# Mutations in an antibody Fv against a response regulator receiver

The target was a response regulator receiver from Desulfovibrionaceae.

Target sequence: MSEKTTVLVVDDEERFASNMVTLLQEHDLAARAVHSGEEALDMLQREDFDVILLDVKMPGLSGIGTLEKLNRMGVDSKVIVLTGHASVDDAVTLLDLGAVDYLLKPSKTHKVLEMIRLAKEGRDLQKQAGK

Starting Fv: VH: EVQLVQSGAEVKKPGESLKISCKGSGYSVIGYADGWVRQMPGKGLEWMGDIFLSDSYITYSEKFKVQVTISADKSISTAYLQWSSLKASDTAMYYCARMDIYKNVGPINAFEYWGQGTLVTVSS VL: DIVMTQTPLSLSVTPGQPASISCRSSQSILDSSGKTLLHWYLQKPGQSPQLLIYKVSNRYSGVPDRFSGSGSGTDFTLKISRVEAEDVGVYYCSQKRLLLFTFGQGTKVEIK

Structure prediction before any mutation:
Amino acid sequence: MSEKTTVLVVDDEERFASNMVTLLQEHDLAARAVHSGEEALDMLQREDFDVILLDVKMPGLSGIGTLEKLNRMGVDSKVIVLTGHASVDDAVTLLDLGAVDYLLKPSKTHKVLEMIRLAKEGRDLQKQAGK
Amino acid sequence: EVQLVQSGAEVKKPGESLKISCKGSGYSVIGYADGWVRQMPGKGLEWMGDIFLSDSYITYSEKFKVQVTISADKSISTAYLQWSSLKASDTAMYYCARMDIYKNVGPINAFEYWGQGTLVTVSS
Amino acid sequence: DIVMTQTPLSLSVTPGQPASISCRSSQSILDSSGKTLLHWYLQKPGQSPQLLIYKVSNRYSGVPDRFSGSGSGTDFTLKISRVEAEDVGVYYCSQKRLLLFTFGQGTKVEIK
């Protein structure tokens, strides 16, 4: 019995996050949302997710700051960054911190779903290799 | 090479304020957290808290949260530990230490680099 | 709060003999992703602490292979297969869970 891919959406824009969760659930993913970096840190101390969709620009703890703290926690979920318009410096920083890729908002549904699928496959292969 | 250089030894009286520093060498503060560790004379290590120099995000030990202030100046790669009113029981060695949290370079999630220590003596 | 308890607190070892240090946590330190952030440090006399073992069993760069770490759940062990004079000092285990670090109380290793 296979379990659904689990996805955490981290975005301070609550309507966007809610719409994203609905979209992902319609495509048979177990998706939930939090609306700040701080809430993401709290959630991920208690629960595991395969994939995190992480907004770059958030008030308080930023997306870059959130990923730094997730790394401090030892979280190995695959991070896909969502951003309105990413700078090259932000993209390099996020990849250096372990994000697997980033997407501009808005993105087409099939592109979001394909990135989640690839990220989940990468996590599964990493776990099978003992990483 | 990462080096953490701490400010010099301090001799203080109870009730005085104090701010000690830990200056890091290196090119980037992103992906590192700097912690403060107390060692009382003849005793073990106690984690006091840490800070990300990049955005000044602080995590305190509950024991030390109201006793000290951790702060940073990222423009000079420096973390600070500060008391508003020293007590004799604050007499200790204080270490700063740096944790590597870069995921892509295999983060250790441990204090990899340590400063030389700052001895603080508080006596009447 | 998680308490880390080391045994013994002091150990005198004849050079070339093995040494073993136990570290026990008051509750499981396994995180939700299945990792255990249990580390070992050595503080040699008059020096700052230095990292020896991270994540239970990984030797830090430059640490001799006579040092090994093991354990799971709440019980962890540092072993030194053959103690040398340079190994004297105080050994600390540490854990990280829920963003908090805790050190054990330390084990002093001396040469007799």

All structures and mutation outcomes were inferred from computed predictions, not measured. Numbering is sequential along each chain, with H: and L: marking the binder's heavy and light chains and target residues left unprefixed.

## L:K96L

Relative to the starting design, L:K96L was predicted to bind far better. The start could not be placed reliably on the target, whereas the new CDR-L3 leucine packed against R72. A neutral side chain probably suited this arginine better than another positive charge. This design became the running best.

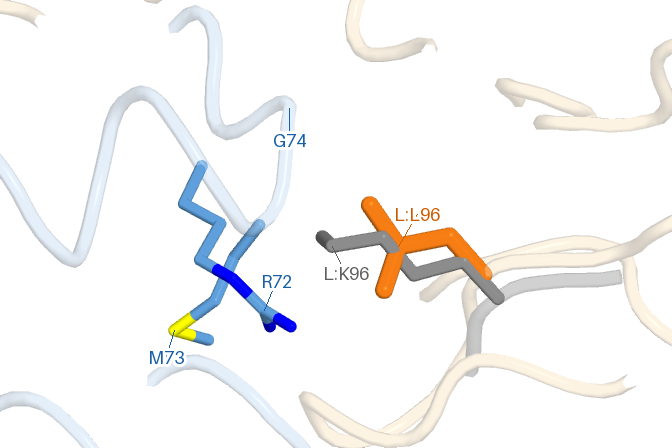
L:K96L near target R72, M73 and G74, with the old side chain gray, the new one orange and target residues blue. Each close-up shows one of several predicted models, with close polar atoms joined by dashes; the text goes by what most predictions agree on, which may be fewer bonds.

## H:G31K

With H:G31K, the modelled binder underperformed the running best. The CDR-H1 glycine had hydrogen-bonded to E68 through its backbone, but lysine found no stable partner, and neighbouring H:I30 came away from L97. The loop may have needed a very small residue to lie close to the target.

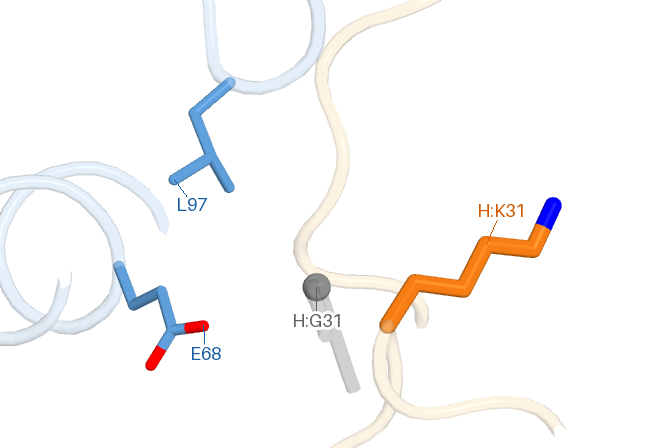
H:G31K with target E68 and L97.

## H:F52Y + H:D55W + H:Y102D

The H:F52Y + H:D55W + H:Y102D variant was expected to be far less able to bind than the running best. Previously, H:F52 had packed against E68, K69 and R72, H:D55 had formed a salt bridge with K69, and H:Y102 had rested on D96 and L97. The variant had no dependable binding geometry, so no single mutation could be blamed.

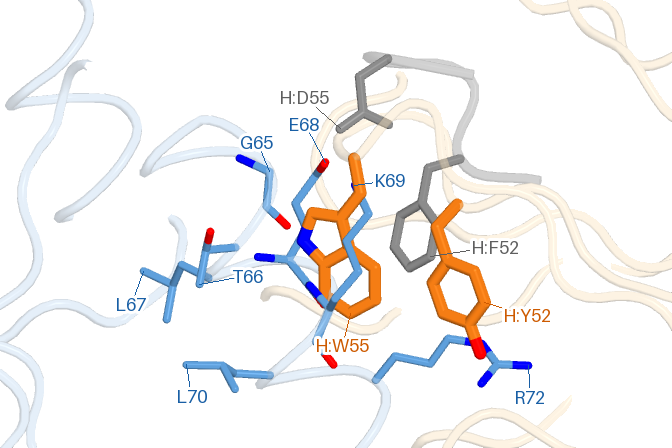
H:D55W and H:F52Y laid onto the earlier design's pose, near target E68, K69 and R72.

## L:D31N

Introducing L:D31N raised predicted binding. The CDR-L1 aspartate had only grazed M73 and G74, whereas asparagine hydrogen-bonded to their backbones, and nearby L:S33 gained hydrogen bonds to D76. Unlike a carboxylate, an amide can donate to backbone carbonyls, which likely explained the gain. The mutation was carried forward.

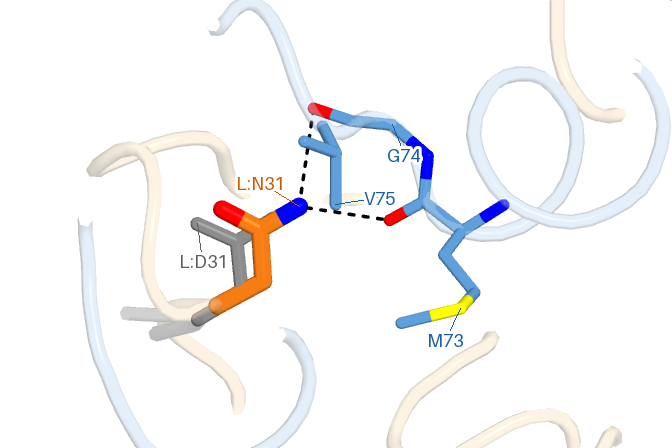
L:D31N beside target M73, G74 and V75.

## H:F52T + H:I101F + H:K103I

Against the running best, H:F52T + H:I101F + H:K103I was computed to be far worse. Threonine in CDR-H2 still touched E68 but no longer reached K69 or R72. In CDR-H3, H:F101 kept the isoleucine's contacts and H:I103 settled against L97 and G98, while H:Y102 left L97. Losing the CDR-H2 ring was a plausible cause, though it was not isolated.

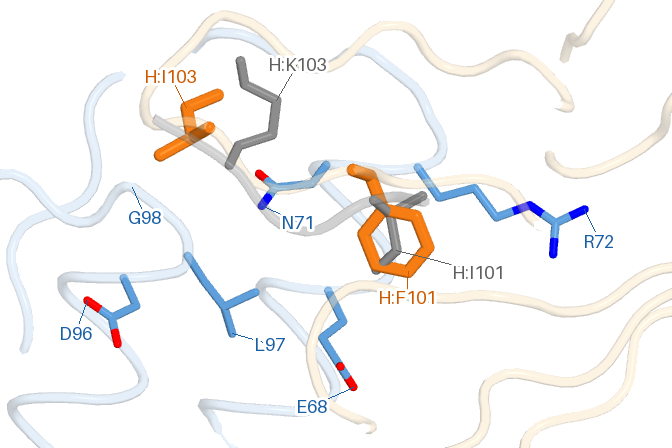
H:I101F and H:K103I with target E68, N71, R72, L97 and G98.

## H:D50W

The design carrying H:D50W was predicted to underperform the running best. The CDR-H2 aspartate had formed a salt bridge with R72. Tryptophan packed there instead, and the hydrogen bonds from H:I101 to N71 and from H:N109 to the R72 backbone disappeared. Bulk apparently could not replace charge pairing.

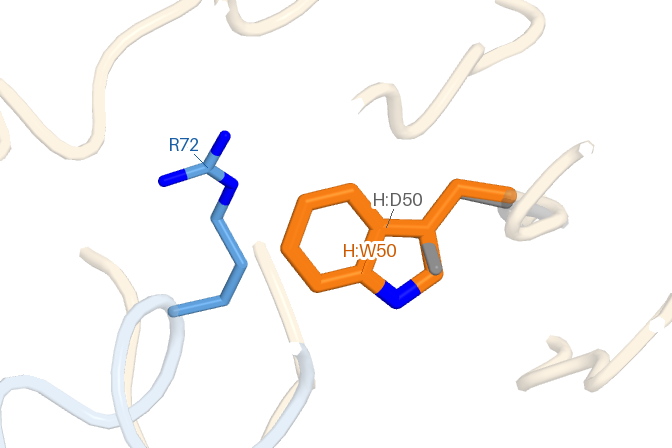
H:D50W next to target R72.

## L:K35N

The L:K35N variant was expected to bind about as well as the running best. The CDR-L1 lysine had made a salt bridge with D76 and a hydrogen bond to the K131 backbone. Asparagine hydrogen-bonded to D76 and the G74 backbone, seemingly an even trade. Lysine was retained.

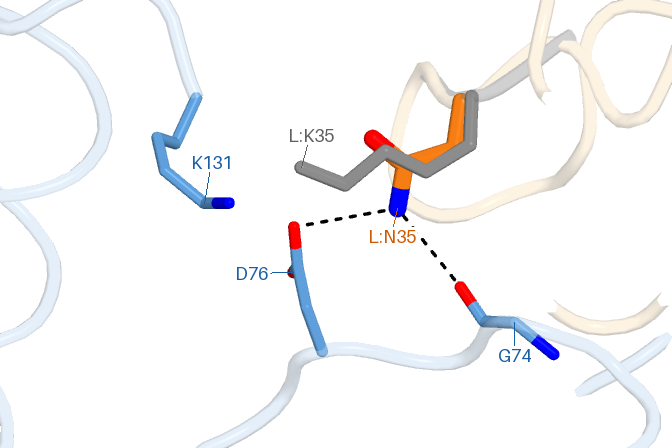
L:K35N with target G74, D76 and K131.

## H:Y102R

Introducing H:Y102R improved modelled binding. The CDR-H3 tyrosine had packed against D96 and L97 and hydrogen-bonded to D96, while arginine only brushed them. The contacts therefore did not explain the gain. This design became the running best.

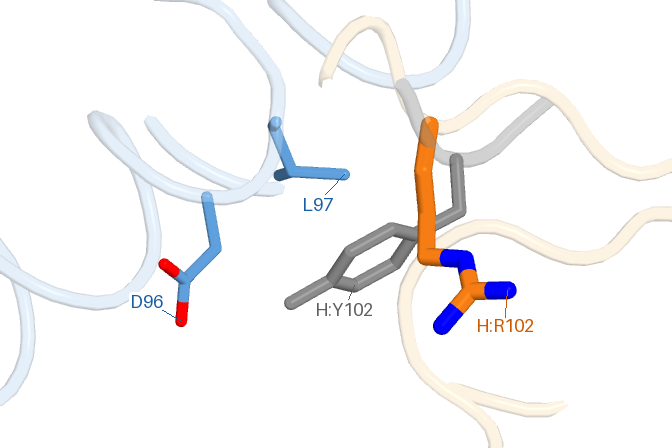
H:Y102R beside target D96 and L97.

## H:I30M + H:G31A + H:K103Q

Compared with the running best, H:I30M + H:G31A + H:K103Q gave worse predicted binding. Glutamine preserved the lysine's hydrogen bond to the V75 backbone but not its packing against N71. In CDR-H1, methionine lost the isoleucine's hold on T93 and L97, and alanine lost the backbone bond to E68. The resemblance to H:G31K suggested, without proving, that replacing glycine contributed.

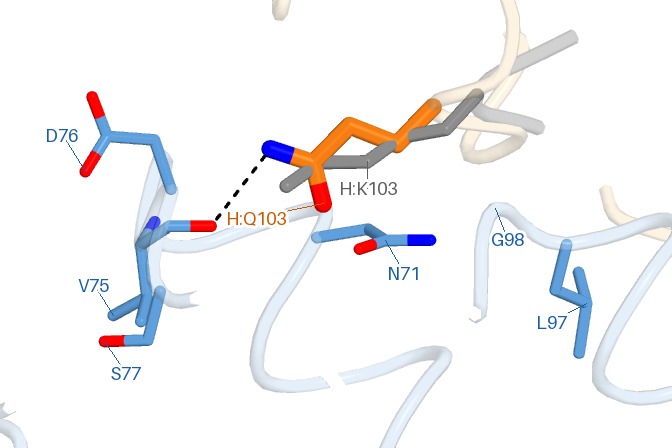
H:K103Q near target N71, V75 and L97.

## H:F52Y + H:M99Q + L:L98G

With H:F52Y + H:M99Q + L:L98G, the modelled binder outperformed the running best. Tyrosine gave up E68, stayed against K69 and R72, and added a hydrogen bond to R72. The CDR-H3 glutamine also hydrogen-bonded to R72, which methionine had scarcely reached, while the CDR-L3 glycine loosened contact with Q45. Better polar pairing around R72 may have helped, although no mutation could be credited alone. All three were carried forward.

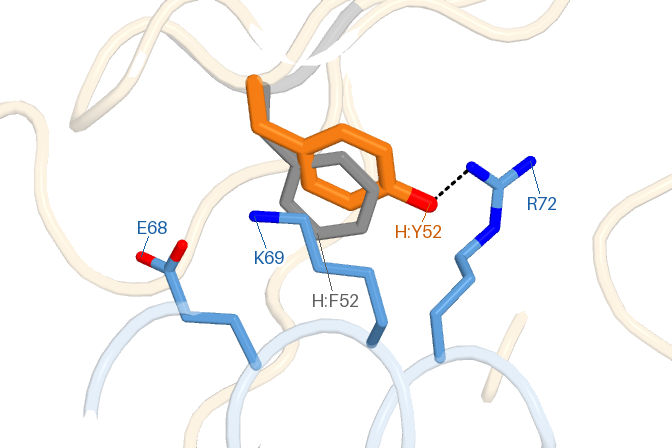
H:F52Y with target E68, K69 and R72.

## H:G31N + H:S54K + L:S33R

The H:G31N + H:S54K + L:S33R variant was expected to be far less able to bind than the running best. The H:G31 backbone and H:S54 had hydrogen-bonded to E68, and L:S33 to D76. Larger residues may have crowded these close contacts, but the variant yielded no reliable pose in which to check this.

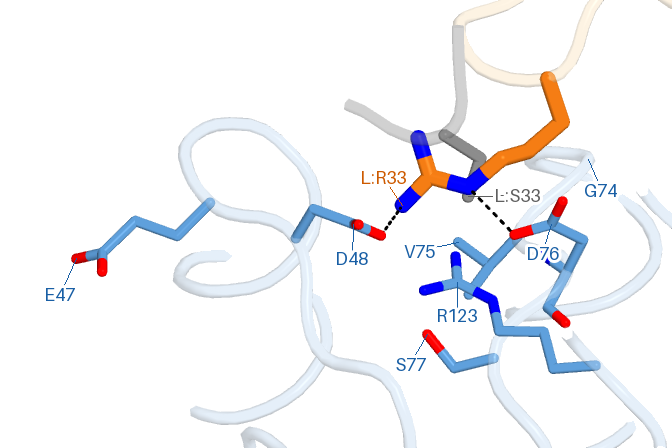
L:S33R near target E47, D48, V75 and D76.

## H:A33E + L:S32H + L:K35Q

Introducing H:A33E + L:S32H + L:K35Q sharply lowered predicted binding. Where alanine had packed against R72, glutamate formed salt bridges with K69 and R72, yet the same loop lost its contacts with E68, T93 and L97. Histidine bonded to the backbones of Q45 and R46 in place of L44 and E47, and glutamine gave up the D76 salt bridge. The new charge pairs apparently did not offset these disturbances.

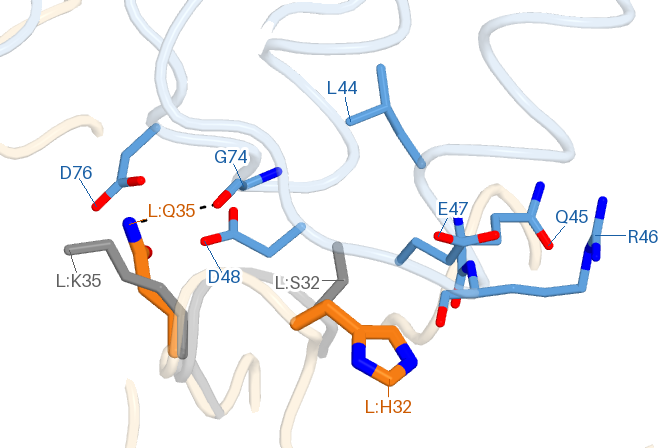
L:S32H and L:K35Q with target L44 to D48, G74 and D76.

## H:Y52Q

Relative to the running best, H:Y52Q was computed to be far worse. Glutamine hydrogen-bonded to E68 and still touched K69, but lost the tyrosine's packing and hydrogen bond with R72. L:L96 also separated from R72. This single mutation suggested that an aromatic ring here helped to hold the arginine between the binder's chains.

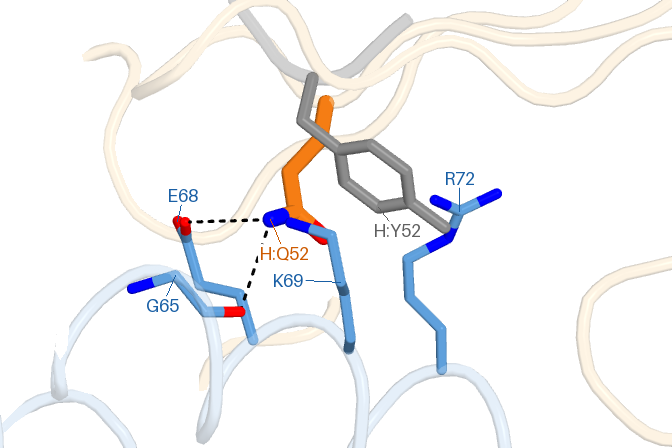
H:Y52Q with target G65, E68, K69 and R72.

## H:Y57R + H:N109D + H:F111P

The design carrying H:Y57R + H:N109D + H:F111P was predicted to underperform the running best. Arginine kept the CDR-H2 tyrosine's packing against L61 and K69 and gained a salt bridge with E38, but brought positive charge close to K69. In CDR-H3, aspartate lost the asparagine's hydrogen bond to the N71 backbone, and proline lost a marginal contact with R72. Any of these could have contributed.

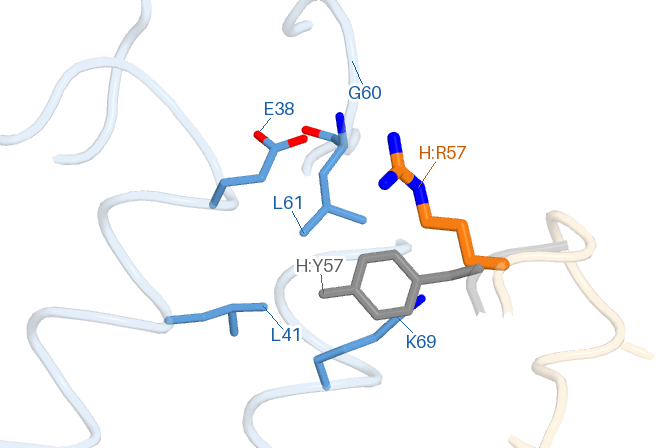
H:Y57R near target E38, L61 and K69.

## L:S33R

The variant with L:S33R alone was expected to bind far less well than the running best. Serine had hydrogen-bonded to both the side chain and backbone of D76. Arginine reached D48, V75 and the L44 backbone instead, and H:Y52 lost its packing against R72. Despite the acidic surroundings, a short polar residue seemed to fit better than a long cation.

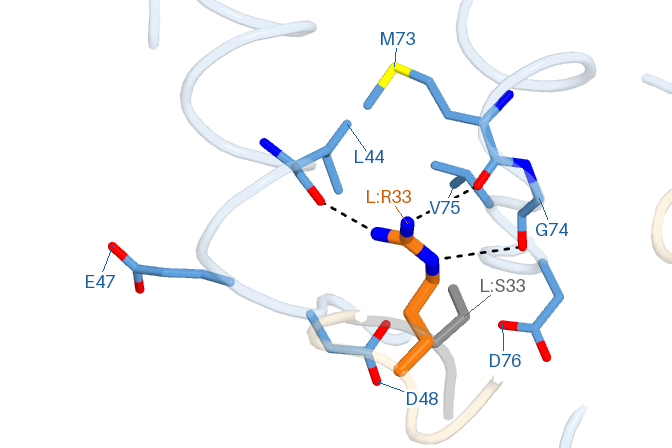
L:S33R with target L44, D48, V75 and D76.

## H:R102G

Introducing H:R102G left predicted binding about the same. Like arginine, glycine only skimmed D96 and L97, and it also brushed N71. The earlier gain from H:Y102R may thus have come from removing tyrosine rather than adding charge. Arginine was retained.

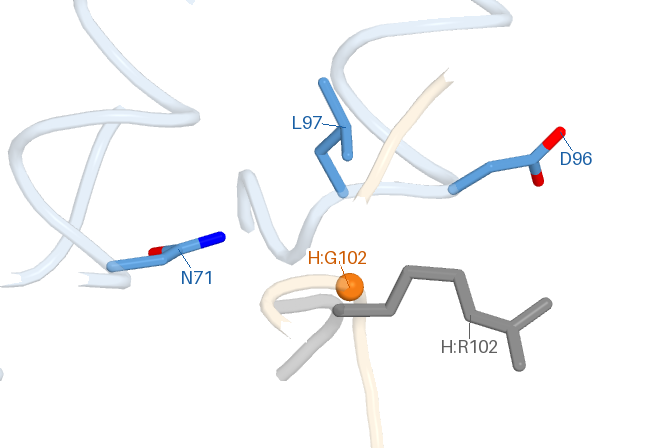
H:R102G beside target N71, D96 and L97.

## H:D55N

Against the running best, H:D55N gave far worse predicted binding. The CDR-H2 aspartate had formed a salt bridge with K69 while lying near the like-charged E68. Asparagine hydrogen-bonded to E68 but lost that bridge. The H:G31 bond to E68, the H:Y52 bond to R72 and H:A33 packing against R72 also vanished. Attraction to K69 probably outweighed any repulsion from E68.

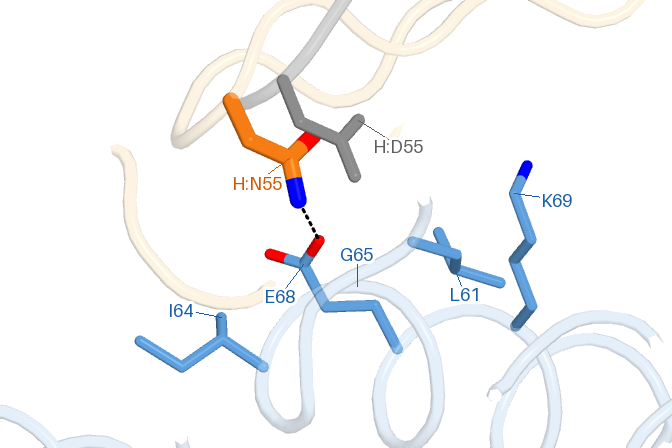
H:D55N near target G65, E68 and K69.

## Overall best design

The best design combined L:K96L + L:D31N + H:Y102R + H:F52Y + H:M99Q + L:L98G. It had a confidently modelled interface and was predicted to bind far better than the start.

Final Fv: VH: EVQLVQSGAEVKKPGESLKISCKGSGYSVIGYADGWVRQMPGKGLEWMGDIYLSDSYITYSEKFKVQVTISADKSISTAYLQWSSLKASDTAMYYCARQDIRKNVGPINAFEYWGQGTLVTVSS VL: DIVMTQTPLSLSVTPGQPASISCRSSQSILNSSGKTLLHWYLQKPGQSPQLLIYKVSNRYSGVPDRFSGSGSGTDFTLKISRVEAEDVGVYYCSQLRGLLFTFGQGTKVEIK

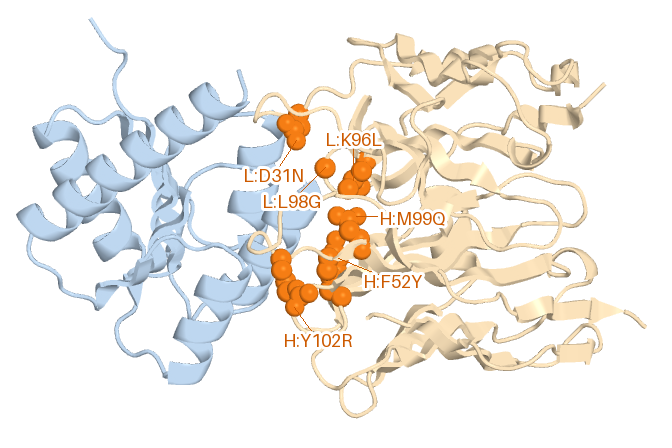
The whole final complex, with the target pale blue, the binder pale orange and side chains that differ from the start as orange spheres.

## What the predictions favored

The predictions favored a binder that surrounded the target's helical R72 with an acid at H:50, an aromatic ring at H:52 and leucine rather than lysine at L:96. Hydrogen bonds from H:Y52 and H:Q99 accompanied a further gain, though their separate worth was untested. On the same helix, K69 was best served by aspartate at H:55, and E68 by the backbone of glycine at H:31. Along M73 to D76, compact hydrogen-bond donors were preferred, namely asparagine at L:31 and serine at L:33. There was more latitude at L:35, where lysine and asparagine were comparable, and at H:102, where arginine and glycine were.

The predictions disfavored enlarging H:G31 or L:S33, removing the acids at H:50 or H:55, and losing the ring at H:52, even when the replacement made new contacts of its own.